Designing a Minibinder Against a DUF7793 Protein

The target was a DUF7793 domain-containing protein from a Flavobacteriales bacterium, with this sequence: MLPAMPRAAHAPYELWREDGLLRVELTAQARIGRWEMCELIRLAEAMDPQGSMPLLVMLGPQVRVSPDARTLLVRCSKRRGRAVAFIAAELADRLQGEFFLRFHKPAFPFRVCAEVHEALAWIARWKPQLMPLPRSPSDC

The starting design was a 69-residue minibinder: QSPFEELLDAVPGGILRFANLKDETGDGVFLRVEATMADGRVITLQVPPTVSFNEIFRRIRRAVRELLQ

The site on the target included strand residues Y13 to E18 and E25, helical residues W35, E39, R42, L43, A46 and M47, the stretch from R7 to P12, and P49. Every structure and outcome here reflects a computational prediction, with nothing measured in a laboratory. Each step changed the best binder so far, called the template.

Step 1 made the change E24P in the binder's first strand. The starting design had no reliable placement on the target, so none of its residues had assignable contacts. Predicted binding was about the same, and the template stayed. The proline variant could not be placed reliably either.

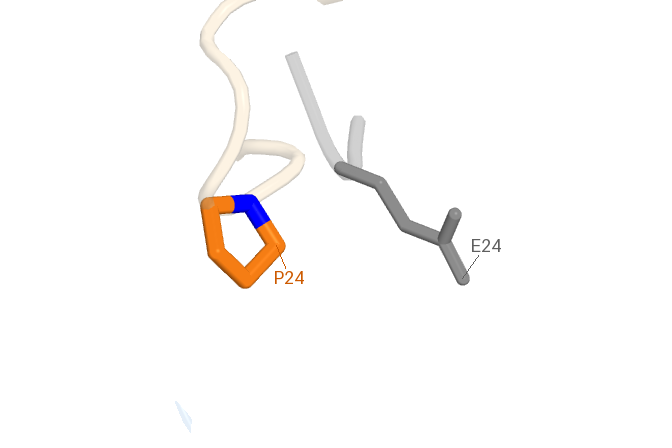
E24P, with the old binder laid onto the new pose and the old side chain gray, the new one orange, and no target residue (blue in close-ups) near enough to draw. Only one of the repeated predictions is pictured each time, with dashes for its possible hydrogen bonds; some don't hold up in repeat predictions, and the text doesn't count them.

Step 2 tried I15Y at a loop position with no known partners. This was expected to hurt. The pose remained uncertain, leaving no contacts to explain why.

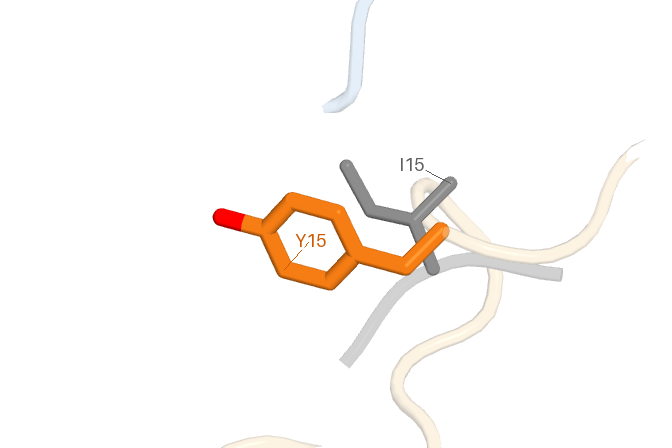
I15Y, with the old binder overlaid on the new pose and no target residue close enough to show.

Step 3 combined F4Q+R17W, in the first helix and first strand, again without known contacts. The result was a predicted loss. No dependable pose emerged, and the two effects could not be separated.

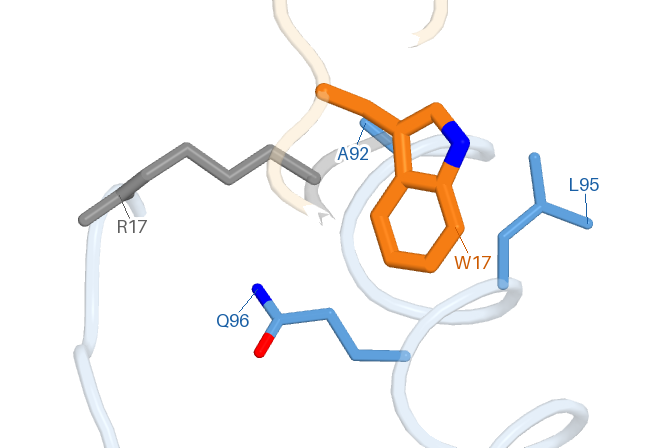
R17W near target A92, L95 and Q96, with the old binder overlaid on the new pose.

Step 4, F18E+F53E, put acids in place of two phenylalanines with undefined partners, in the first strand and second helix. The pair was expected to reduce affinity. Placement stayed unresolved, so any cost of removing hydrophobic surface was conjecture.

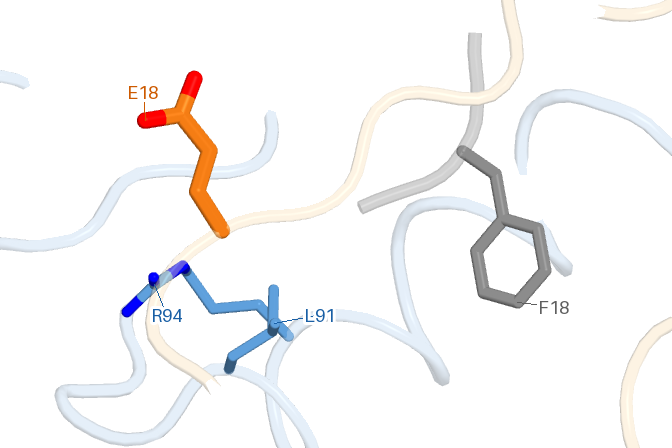
F18E near target L91 and R94, with the old binder overlaid on the new pose.

Step 5 made N20T+F53W, also in the first strand and second helix, where the old contacts were unknown. It brought a large predicted gain and became the template. The binder now had a defined pose. T20 hydrogen-bonded to target Y13, including through backbone, and rested against target Y13 and W35. W53 lay on target R42, L43 and A46. Threonine's preference for strands and tryptophan's broad ring may both have helped, but neither was tested alone.

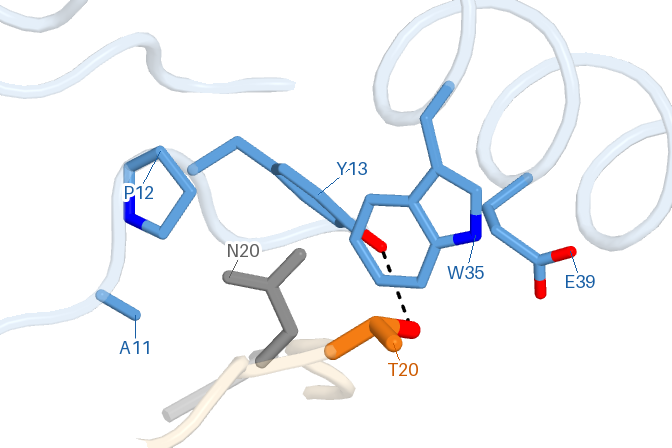
N20T among target A11, P12, Y13, W35 and E39.

Step 6 tried T20N+Q46R. T20 had engaged target Y13 and W35, while Q46, in the third strand, had no consistent partner. This variant was expected to be a much weaker binder. N20 kept the packing and a hydrogen bond but lost the backbone bond to target Y13. R46 found no partner, and binder S2 settled against target P49. Asparagine may have suited the strand less well, although Q46R could also have been responsible.

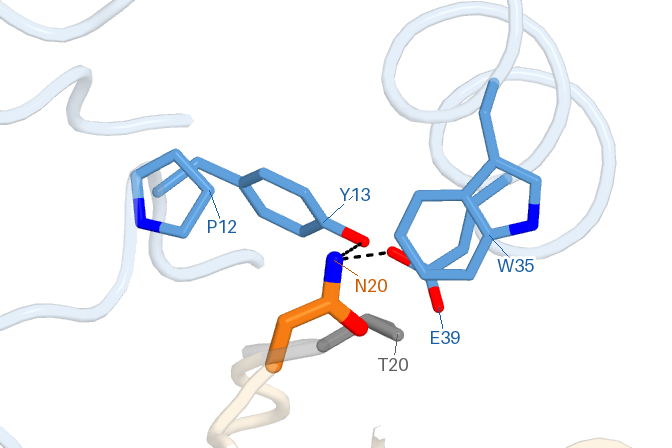
T20N beside target P12, Y13, W35 and E39.

Step 7, I15V, shortened a loop residue that leaned on target W16 and E18. A predicted loss followed. Valine touched the same residues, so the contacts offered no clear explanation.

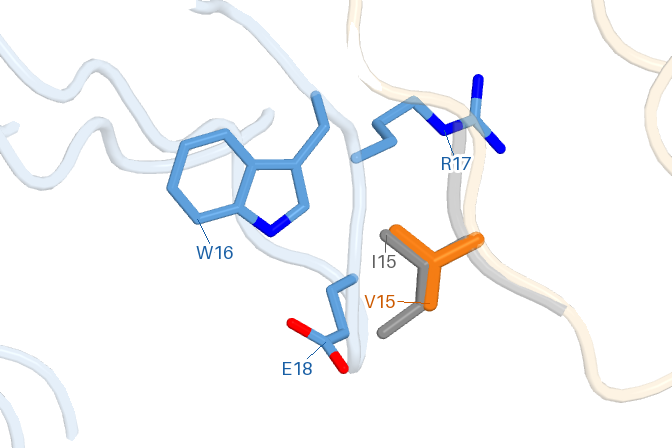
I15V beside target W16, R17 and E18.

Step 8 made R17L. The binder's arginine had formed a salt bridge with target E14 and lain against target W16. The change was expected to reduce affinity sharply. The variant had no reliable pose, suggesting that the charge pair, which leucine cannot make, helped position the strand.

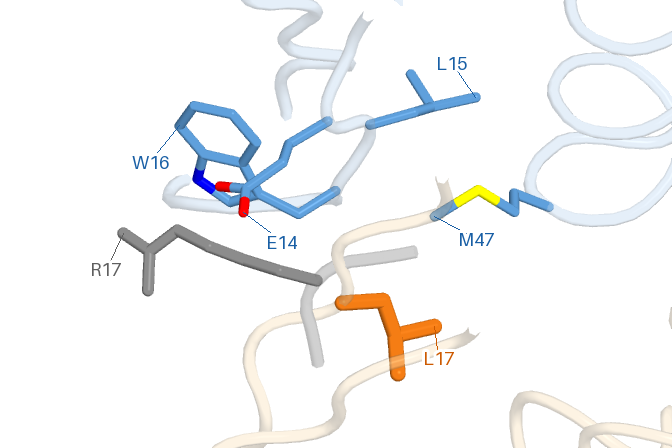
R17L near target E14, L15, W16 and M47, with the variant overlaid on the earlier pose.

Step 9, F4I, replaced a ring that contacted target R17 and M47. It was expected to hurt. Isoleucine kept only target M47, although binder L31 picked up target L43. A flat ring probably reached the target's arginine better than a short, branched side chain.

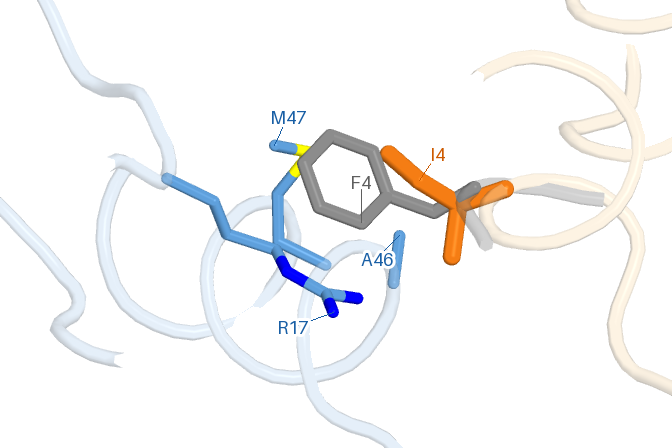
F4I beside target R17, A46 and M47.

Step 10 paired K22H+E24T in the first strand. K22 had rested on target W35, and E24 had no lasting contact. The prediction was a weaker binder. H22 instead met target P12 and hydrogen-bonded to target E36, T24 grazed target P6, and T20 lost its backbone bond to target Y13. Lysine's long chain may have covered the tryptophan usefully, but neither change was isolated.

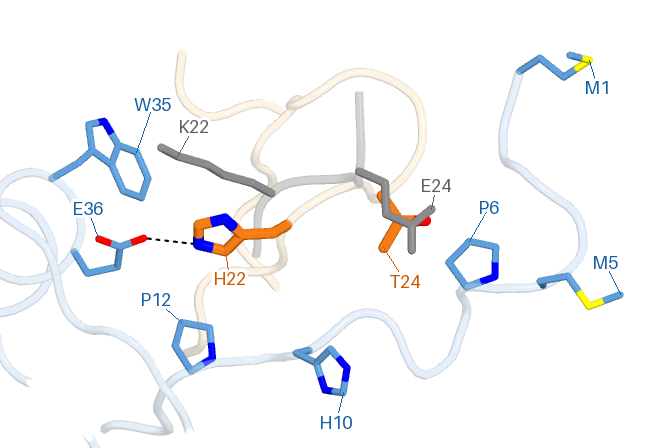
K22H+E24T with target M1, M5, P6, H10, P12, W35 and E36.

Step 11 tried I15T+F30Y. I15 had touched target W16 and E18, while F30, in the second strand, had no regular partner. Together they gave a predicted loss. T15 only brushed target E18, Y30 reached target M5, and T20's backbone bond disappeared. The smaller, polar threonine perhaps packed less well, though F30Y may have contributed.

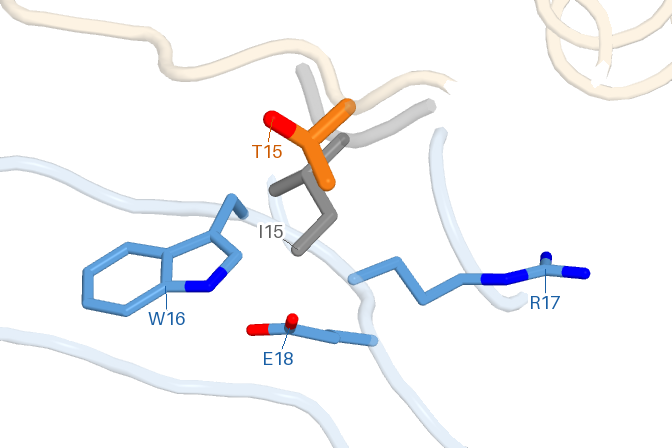
I15T beside target W16, R17 and E18.

Step 12, F4Y, added a hydroxyl to the ring lying on target R17 and M47. This was expected to reduce affinity. Tyrosine retained both contacts, leaving the cause unclear, though partly burying a polar group can be costly.

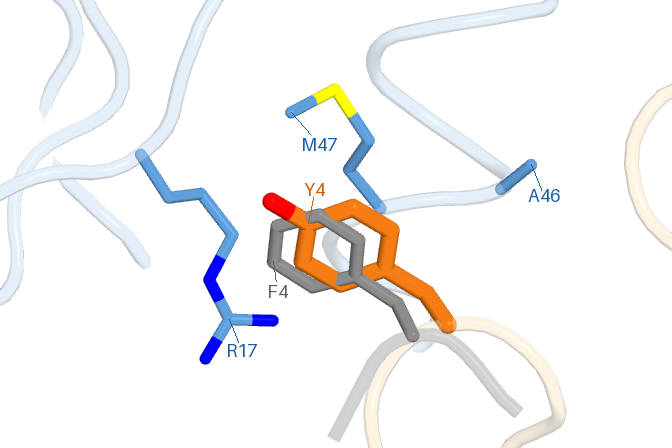
F4Y beside target R17, A46 and M47.

Step 13 made S2D at a loop residue that grazed target P49. The variant was expected to be a weaker binder. D2 formed a salt bridge with target R17, but binder F18 lost its contact with target L43. The new charge pair may have shifted the binder at the expense of hydrophobic packing.

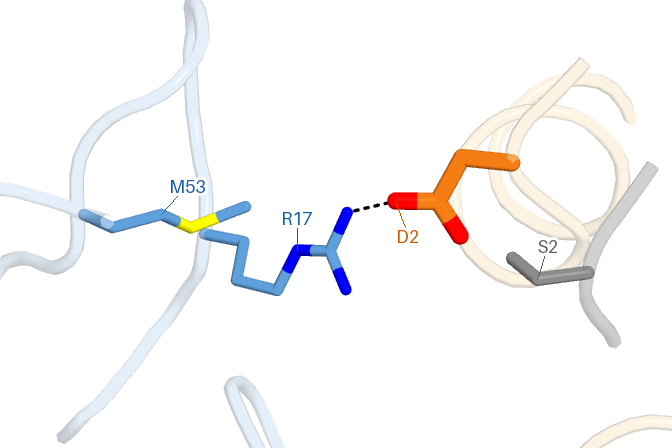
S2D near target R17 and M53, with the old binder overlaid on the new pose.

Step 14, A19S, altered a first-strand residue in light contact with target A11 and Y13. The outcome was a predicted loss. S19 sat against target E14 and binder L31 gained target L43, while T20 lost its backbone bond. The strand may have settled less favorably.

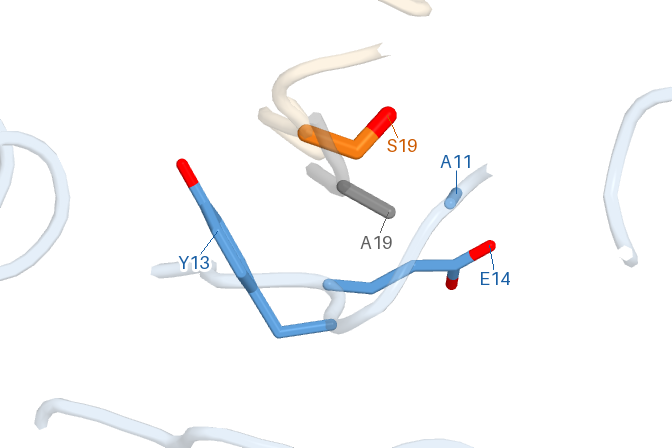
A19S beside target A11, Y13 and E14.

Step 15 combined F18I+Q46Y. F18 had shared a main-chain hydrogen bond with target L15 and covered target L43 and M47, while Q46 had no stable contact. The pair was expected to hurt badly. I18 kept those interactions, and Y46 met target M5 and P6. Binder A19, L21 and E24 gained target E14, A9 and A8, respectively, while T20's backbone bond was lost. The added contacts may have reflected a poorer overall fit, caused by either change or both.

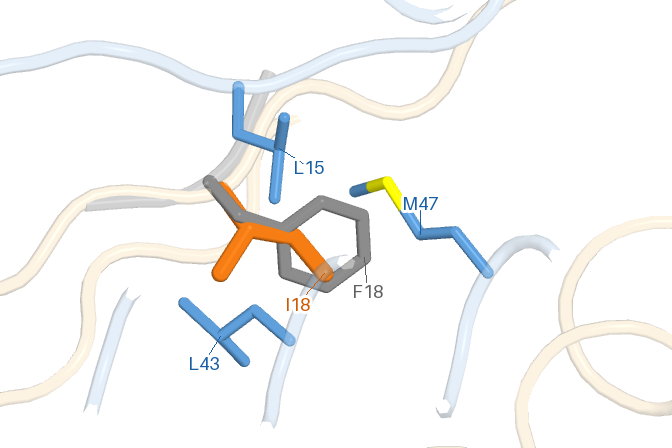
F18I beside target L15, L43 and M47.

Step 16 made G14K at a loop position with no persistent target contact. It was expected to enhance affinity greatly, and this variant became the template. K14 had no steady partner either. Binder L31 gained target W35, I15 lost target W16, and T20 lost both target W35 and its backbone bond to target Y13, so that bond appeared dispensable. The contacts did not explain the gain. Lysine may have restrained the loop or complemented the target's acidic residues from a distance.

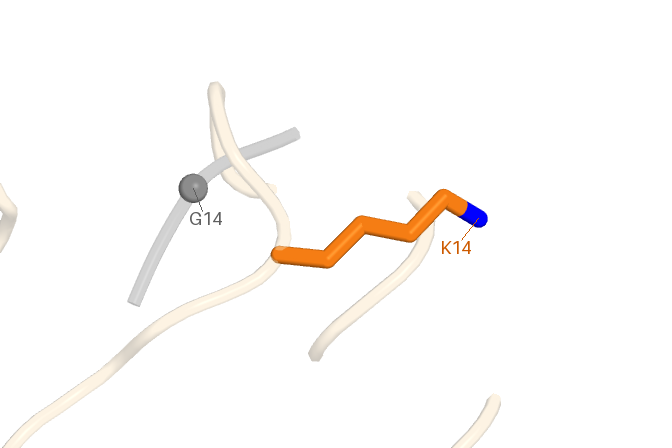
G14K, with no target residue close enough to show.

Step 17 tried S2I+A19L. S2 had brushed target P49, and A19 had lightly touched target A11, Y13 and E14. The result was a large predicted loss. The binder could no longer be placed reliably. Leucine may have crowded the target's strand, although S2I was not tested separately.

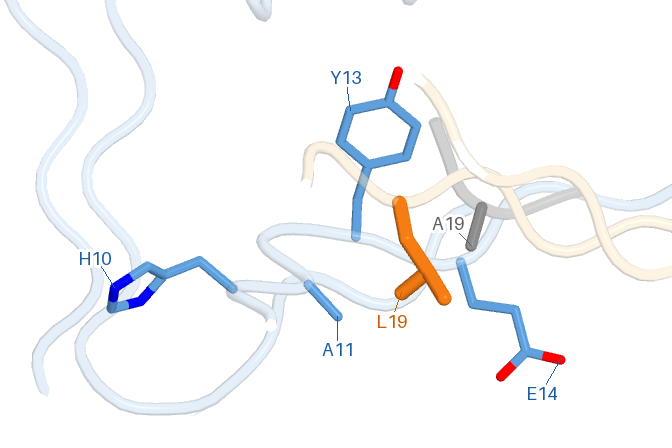
A19L beside target H10, A11, Y13 and E14.

The best design came from step 16 and carried G14K+N20T+F53W. It had a confidently modelled interface and was expected to be a far stronger binder than the start. Its sequence was: QSPFEELLDAVPGKILRFATLKDETGDGVFLRVEATMADGRVITLQVPPTVSWNEIFRRIRRAVRELLQ

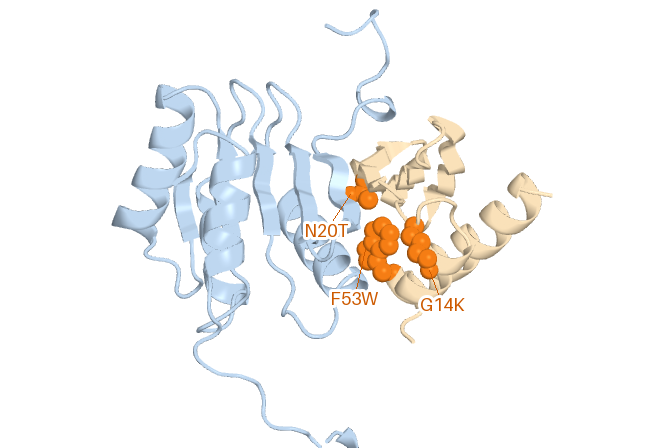
The final complex, with the target pale blue, the binder pale orange and side chains differing from the start as orange spheres.

The predictions favored a binder strand running alongside the target's strand. Binder R17 supplied a positive charge for target E14 and E25 and rested on target W16. F18 bonded to the backbone of target L15 while its ring covered target L43 and M47, and T20 offered a hydrogen bond to target Y13. Hydrophobic surface met the target's helices: binder W53 and F57 lay on target L43 and A46, L21 on target A8 and A11, and L31 and the chain of K22 on target W35. Binder F4 and E5 engaged target R17 through packing and a salt bridge, respectively.

Within the binder, the predictions preferred T20 and W53 together, lysine over glycine at 14, phenylalanine at 4, isoleucine at 15 and alanine at 19. They disfavored removing the charge at 17, shrinking 15, adding a hydroxyl at 4 or 19, and placing aspartate at 2. New peripheral contacts alone were no assurance of better predicted binding.